# Mutating a nanobody against a GrpB family protein

A tryptophan, flanked along its helix by phenylalanine, glutamate and arginine side chains, marks the site on this GrpB family protein where a 120-residue nanobody is modelled to sit.

Target sequence: MKQVMIVPYDSIWQHLYIGEKKRVLQKLKNISGIHHIGSTAVPGMDARATIDIAVEVKRDIEALELAELGYYLICQEPRYKVYATKDHQFHLFVYNEADEELLKRIKLRDYFRTFSSERDRYSTFKWELARIYPFDFSSYKRARDIFLTVVEVKAMNWNELSEIQKLG

Starting nanobody: QVKLQQSGGGLVQPGGSLRLSCAASESIFIGDSMGWYRQAPGNQRELVATIFFGAFINYADSVKGRFTISRDNAKNTVYLQMNNLEPGDTAVYYCNLVRFLSRGRYDDYWGQGTQVTVSS

The two are predicted to dock like this:
Amino acid sequence: MKQVMIVPYDSIWQHLYIGEKKRVLQKLKNISGIHHIGSTAVPGMDARATIDIAVEVKRDIEALELAELGYYLICQEPRYKVYATKDHQFHLFVYNEADEELLKRIKLRDYFRTFSSERDRYSTFKWELARIYPFDFSSYKRARDIFLTVVEVKAMNWNELSEIQKLG
Amino acid sequence: QVKLQQSGGGLVQPGGSLRLSCAASESIFIGDSMGWYRQAPGNQRELVATIFFGAFINYADSVKGRFTISRDNAKNTVYLQMNNLEPGDTAVYYCNLVRFLSRGRYDDYWGQGTQVTVSS
């Protein structure tokens, strides 16, 4: 029974992403976009300490190439595949170029980077979920995903002109 | 220190209803998690329901559809409406407030407990 582990934001996460991005781009040549996504991509956001990386490809990546980087398939969804390193320090999400679901994840990341009060609400919510579901990741994830659905609506309706007015 | 004063509870027949109330001694913050837990003799205390940010509600599977949590911030009060009560709902019910601090720390406040007994 694995414990749901939230930790305070750690600035090392950006450095880990940068190092892994370099390693991925040196090996995989058909990548048209690469992004730091998920909670570790948002300065000041408390999270589970897994670095989520999304790549955009025109054609699928061969399993052998990913295995040579130490990545193994852990999940296949209709719009993306997820690979992880053995220690789950890195998760690699493989999307087709300009996938609409990926664009939503990037917009959500940018929303949290912009609105610190929303970031702090989500951090607190994750701590609460880890408190009430400490050994039940399924319940944790389900409740978290409901919260993110609400925030996603805000993020997709977010207008940069509105943001400029707020910053003023 | 936040103090939680519970009211309601008592003896009810199966299929009956009760409403529990829990009033806080000071203002409830939007970021506070409020909830209800219960403990039957010989068992561990278990989650019944939580309400967070006024809108994010979690229920134990055993009470979904029968119990409703709500809060009235103007009265600094959280409620648990319990319908279609069953003998298995017999327990001492505890109100809980969790006030989050920084870096995952929190203060944890509990009401005094109130007995709910569903007689067969």
């Amino acid at each position: 029974m694995k414990q749901v582990m939230i930790v305070p934001y750690d600035s090392i996460w950006q450095h880990l992403y940068i190092g892994e991005k370099k390693r991925v781009l040196q090996k995989l040549k058909n990548i048209s976009g690469i992004h730091h996504i998920g909670s570790t991509a948002v300065p000041g956001m408390d999270a589970r300490a897994t670095i989520d990386i999304a790549v955009e490809v025109k054609r699928d990546i061969e399993a052998l190439e990913l295995a040579e980087l130490g990545y193994y398939l852990i999940c296949q969804e209709p719009r993306y595949k997820v690979y992880a390193t053995k220690d789950h320090q890195f998760h690699l999400f493989v999307y087709n170029e300009a996938d609409e679901e990926l664009l939503k994840r990037i917009k959500l990341r940018d929303y949290f980077r912009t609105f610190s009060s929303e970031r702090d609400r989500y951090s607190t919510f994750k701590w609460e979920l880890a408190r009430i579901y400490p050994f039940d990741f399924s319940s944790y994830k389900r409740a978290r995903d409901i919260f993110l659905t609400v925030v996603e609506v805000k993020a997709m309706n977010w207008n940069e002109l509105s943001e400029i007015q707020k910053l003023g | 220190q936040v103090k939680l004063q519970q009211s309601g509870g008592g003896l009810v027949q199966p299929g009956g209803s009760l409403r529990l109330s829990c009033a806080a001694s000071e203002s409830i913050f939007i970021g506070d998690s409020m909830g209800w837990y219960r403990q039957a003799p010989g068992n561990q205390r278990e989650l019944v329901a939580t309400i967070f940010f006024g809108a994010f509600i979690n229920y134990a599977d055993s009470v979904k559809g029968r119990f409703t949590i709500s809060r009235d911030n103007a009265k600094n009060t959280v409620y648990l409406q319990m319908n279609n009560l069953e003998p298995g709902d017999t327990a001492v019910y505890y109100c809980n407030l969790v006030r989050f601090l920084s870096r995952g720390r929190y203060d944890d406040y509990w009401g005094q407990g109130t007995q709910v007994t569903v007689s067969s």

All structures and outcomes here are computed, reflecting how a structure prediction model rates each variant's interface, and none is measured. Residues are numbered sequentially along each chain, without an antibody numbering scheme. Every mutation is in the nanobody and is made on the best design so far, called the parent.

## Trial 1: F56V

In CDR2, F56 rests against the target's F125, F147 and V150. What happens when it becomes valine?

Result: The modelled interface deteriorates sharply, and the variant cannot be placed reliably. Valine is hydrophobic but probably too short to span this nonpolar patch.

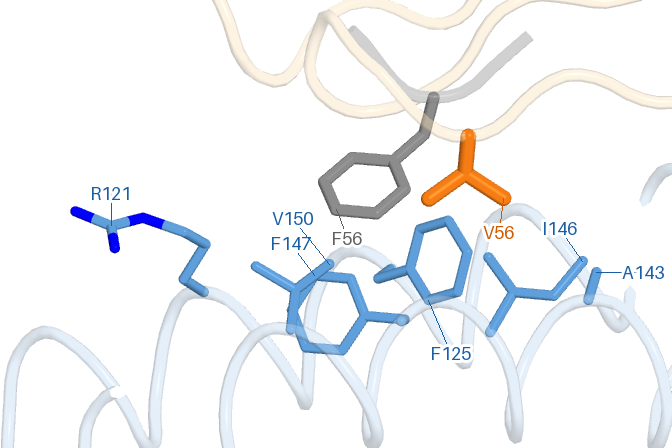
F56V is shown near target F125, F147 and V150, with the old side chain gray, the new one orange and target residues blue. In every panel, a dashed line is a polar contact in that particular model; some don't hold up in repeat predictions, and the text doesn't count them.

## Trial 2: Y106L

Y106, in CDR3, lies against target R131. How does leucine fare there?

Result: The variant is a far poorer predicted binder, with no dependable pose. An aromatic face can stack against arginine's flat, charged end, which leucine presumably cannot match.

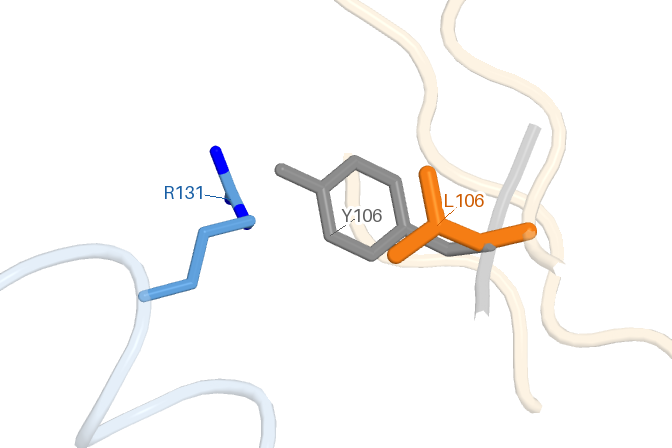
Y106L is shown with target R131, the variant laid onto the earlier design's pose.

## Trial 3: F56K/Y106G

What follows when lysine replaces the ring touching target F125, F147 and V150, and glycine replaces the one touching target R131?

Result: The pair is predicted to impair binding severely, leaving the pose uncertain. A charge in a nonpolar patch and a missing ring could each hurt, but their effects cannot be separated.

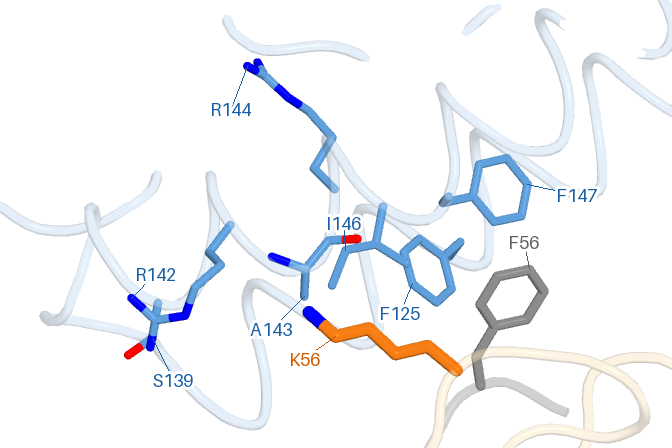
F56K is shown near target F125, A143 and F147, the variant laid onto the earlier design's pose.

## Trial 4: F100T

F100, in CDR3, contacts T124, W127 and E128 on the target helix. What does threonine do in its place?

Result: This variant scores far below the parent and has no trustworthy pose. A small polar side chain likely leaves that stretch of helix uncovered.

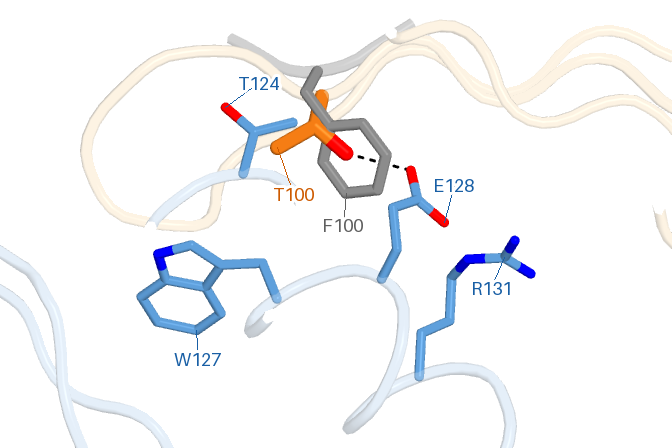
F100T is shown with target T124, W127, E128 and R131.

## Trial 5: F56S

How does the design respond to serine in place of F56, which meets target F125, F147 and V150?

Result: The modelled interface deteriorates greatly, and no clear arrangement emerges. Serine, valine and lysine all lack a ring, suggesting that the patch favors a broad aromatic surface.

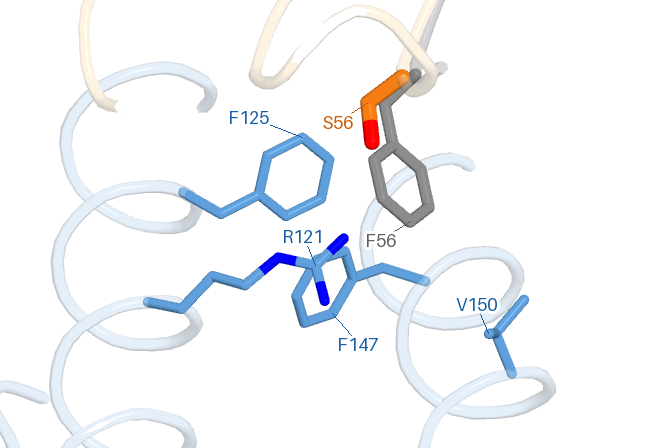
F56S is shown with target R121, F125, F147 and V150.

## Trial 6: F100W

What if F100, lying over target T124, W127 and E128, becomes tryptophan?

Result: The variant is a better predicted binder and becomes the parent. W100 keeps those contacts, reaches target R131 and hydrogen-bonds to target E128. Its larger ring system probably helps by covering more helix while offering an NH donor that phenylalanine lacks.

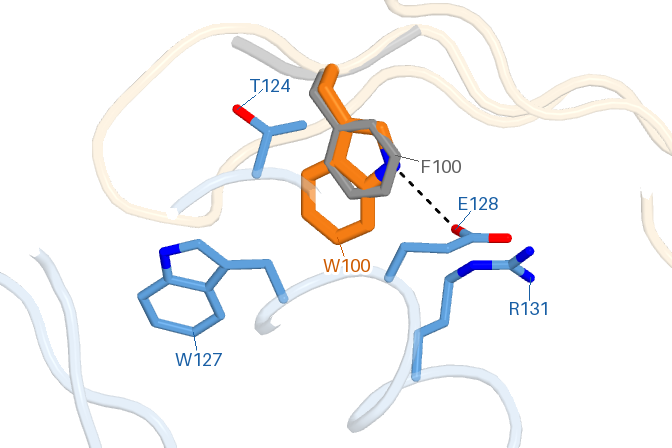
F100W is shown with target T124, W127, E128 and R131.

## Trial 7: F52W/F53Q

In CDR2, F52 touches target T124, F125 and E128, while F53 touches target R121. What comes of tryptophan and glutamine, respectively?

Result: The pair scores about level with the parent, which stays. W52 contacts target R121, T124 and F125 but not E128, and Q53 adds a hydrogen bond while still touching R121. Gains and losses may cancel, or both mutations may matter little.

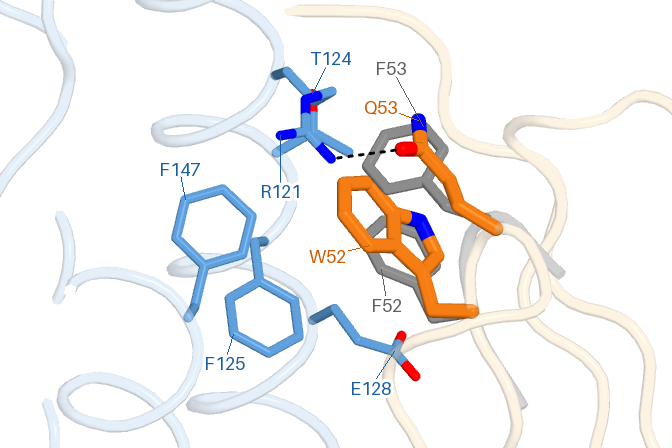
F52W/F53Q is shown with target R121, T124, F125, E128 and F147.

## Trial 8: W100G

W100 covers target T124, W127, E128 and R131 and hydrogen-bonds to E128. What is the effect of glycine here?

Result: Predicted binding is badly impaired, and the nanobody has no settled placement. Together with threonine, glycine suggests that this position depends on a large ring.

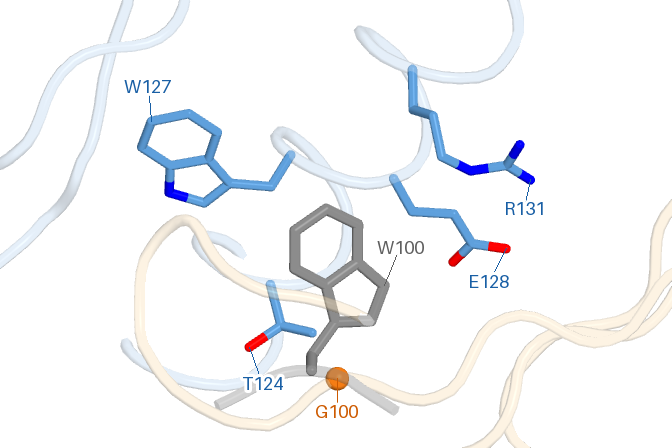
W100G is shown with target T124, W127, E128 and R131.

## Trial 9: F52I

How does isoleucine compare with F52, which sits against target T124, F125 and E128?

Result: The modelled interface improves, making this the new parent. I52 keeps target F125 and E128. The nanobody's F53 gains target T124 and F147, and its T50 gains target I132. The smaller side chain may let its neighbors settle closer.

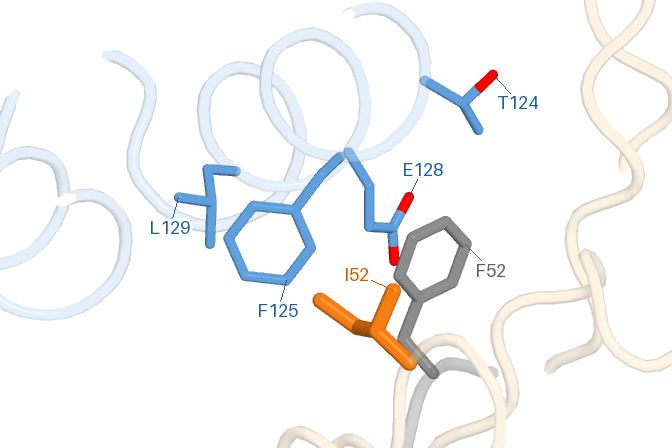
F52I is shown with target T124, F125, E128 and L129.

## Trial 10: F53L

F53 now contacts target R121, T124, F125 and F147. What does leucine change?

Result: The variant scores below the parent and is set aside. L53 misses target F147. Elsewhere, the nanobody's S33 loses its hydrogen bond to target E128, its F56 leaves target V150, and its N58 leaves target I132. The altered shape may shift how the whole nanobody sits.

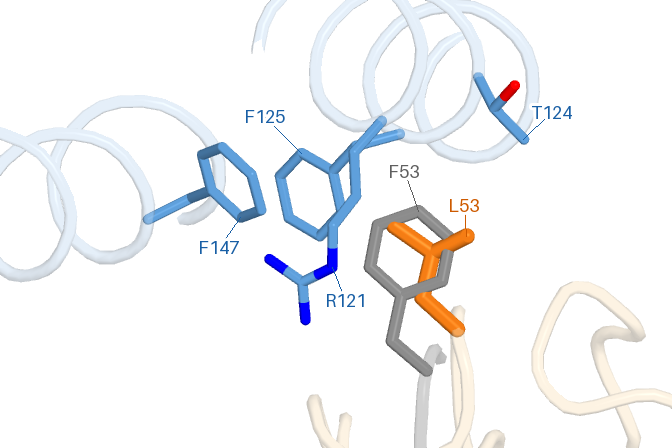
F53L is shown with target R121, T124, F125 and F147.

## Trial 11: I57T

I57, in CDR2, has no consistent contact with the target. How does threonine fare?

Result: The modelled interface is essentially unchanged, and the parent stays. T57 makes no lasting contact either, which likely explains the tolerance.

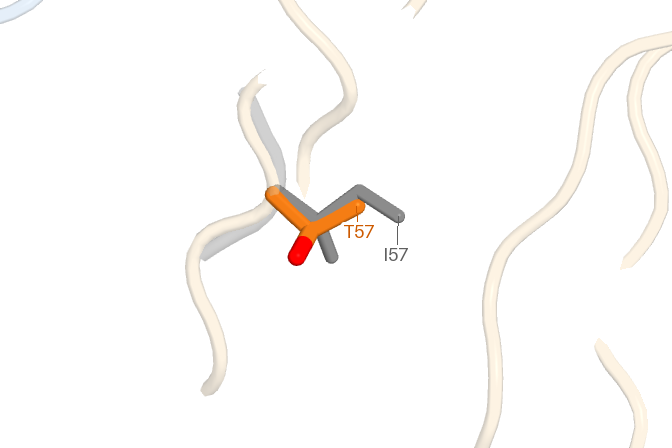
I57T is shown with no target residue close enough to be drawn.

## Trial 12: Y106E

What happens when Y106, next to the target's positively charged R131, becomes negatively charged glutamate?

Result: The variant is a much poorer predicted binder, without a reliable pose. A salt bridge is conceivable, but this outcome and leucine's suggest that the tyrosine ring matters more, whether for stacking or for shaping CDR3.

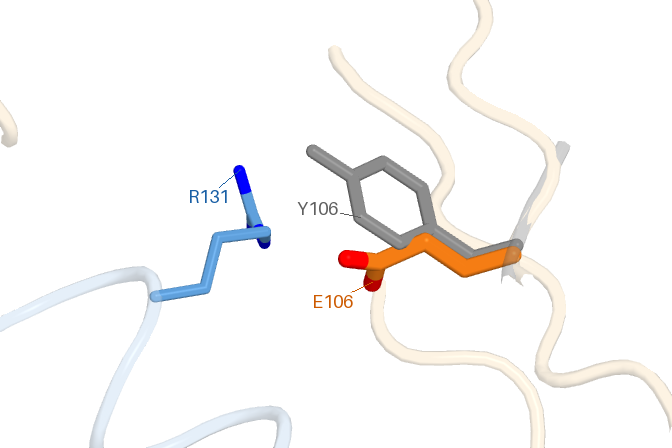
Y106E is shown with target R131, the variant laid onto the earlier design's pose.

## Trial 13: F53H

What does histidine do in place of F53, against target R121, T124, F125 and F147?

Result: The modelled interface deteriorates drastically, and the pose becomes uncertain. A smaller, polar ring may fit poorly here. Polarity alone is an incomplete explanation, since glutamine is tolerated alongside W52 in trial 7.

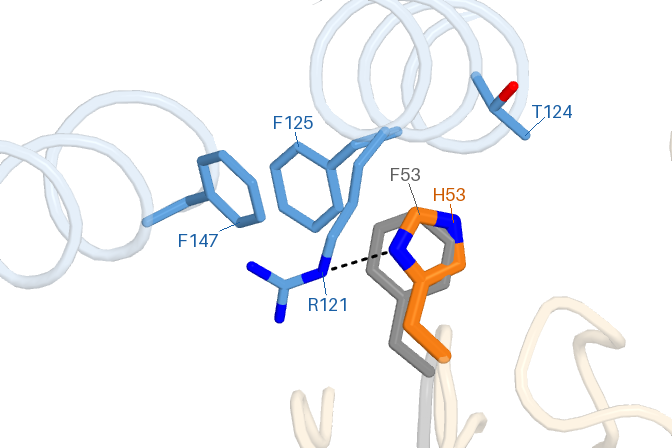
F53H is shown with target R121, T124, F125 and F147.

## Trial 14: F56Y

F56 still meets target F125, F147 and V150. What does tyrosine's added hydroxyl do?

Result: Predicted binding is about the same, so the parent is kept. Y56 retains target F125 and F147, though not V150. Of the replacements tried here, only this one preserves the ring, which appears to be the key feature.

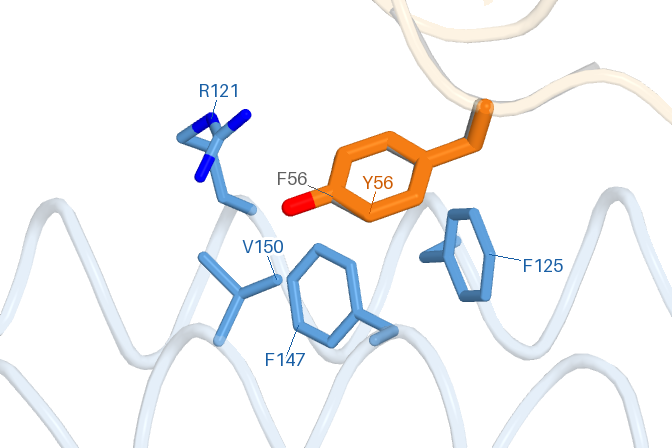
F56Y is shown with target R121, F125, F147 and V150.

## Trial 15: I30D/R103G

I30, in CDR1, has no stable target contact, and R103, in CDR3, touches the target's loop residue P8. What follows from aspartate and glycine, respectively?

Result: The pair is predicted to improve binding and is carried forward. D30 only grazes target R121, and G103 just brushes target P8, D46 and W127. The nanobody's S33 and N58 gain hydrogen bonds to target R131 and Y133, respectively. Packing is lost between its S33 and target E128, its T50 and target I132, and its F53 and target F147.

A more negative nanobody may suit the target's arginines, or glycine may relax CDR3. Neither mutation is tested alone, so neither can take the credit.

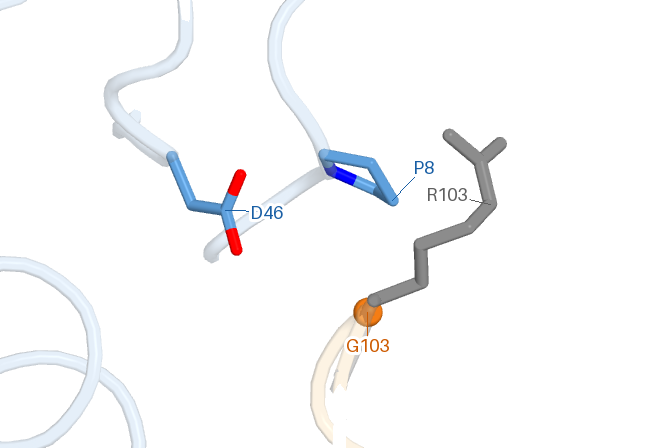
R103G is shown with target P8 and D46.

## Trial 16: N58I

N58, in CDR2, touches target I132 and Y133 and hydrogen-bonds to Y133. How does isoleucine compare?

Result: The variant is a poorer predicted binder, and the parent stands. I58 touches target Y133 without the hydrogen bond and loses target I132. The nanobody's S33 loses its bonds to target E128 and R131, and its F56 trades target V150 for I146. Asparagine's amide may help hold the nanobody in register.

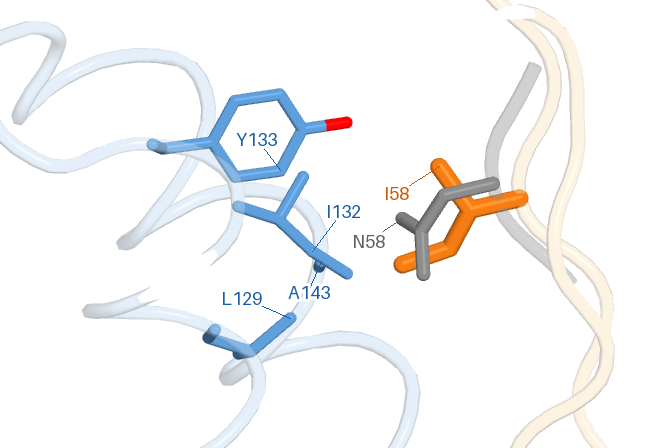
N58I is shown with target L129, I132, Y133 and A143.

## The final design

The best design, from trial 15, carries I30D/F52I/F100W/R103G. It scores far above the starting nanobody, and its interface is predicted with confidence.

Final sequence: QVKLQQSGGGLVQPGGSLRLSCAASESIFDGDSMGWYRQAPGNQRELVATIIFGAFINYADSVKGRFTISRDNAKNTVYLQMNNLEPGDTAVYYCNLVRWLSGGRYDDYWGQGTQVTVSS

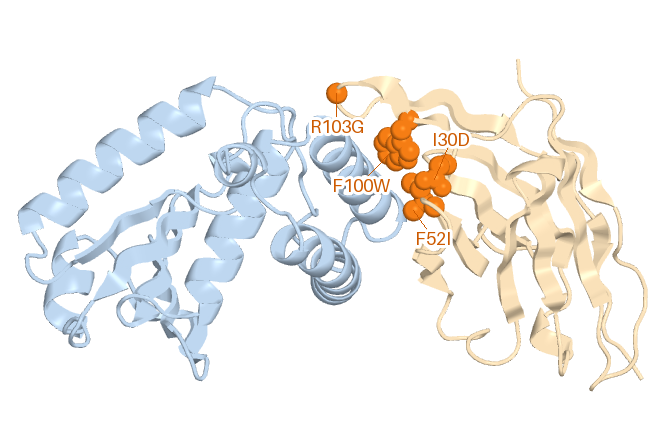
The whole final complex is shown with the target pale blue, the nanobody pale orange and the side chains that differ from the start as orange spheres.

## What this target wants from a binder

The predictions favor aromatic side chains at three nanobody positions: tryptophan at 100, covering target T124, W127, E128 and R131; phenylalanine or tyrosine at 56, against target F125 and F147; and tyrosine at 106, against target R131. At nanobody position 52 they prefer isoleucine to phenylalanine, and beside I52 they prefer phenylalanine at 53 to leucine or histidine.

Polar contacts complete the modelled interface. The nanobody's N58 hydrogen-bonds to target Y133, its S33 to target E128 and R131, and its Y37 to target R131, although S33 and Y37 are never varied. D30 and G103 are favored as a pair, and nanobody position 57 tolerates threonine.

Above all, the predictions argue against removing the rings at nanobody positions 56, 100 and 106, even for a hydrophobic or charge-matched substitute. They also disfavor trading the amide at 58 for isoleucine.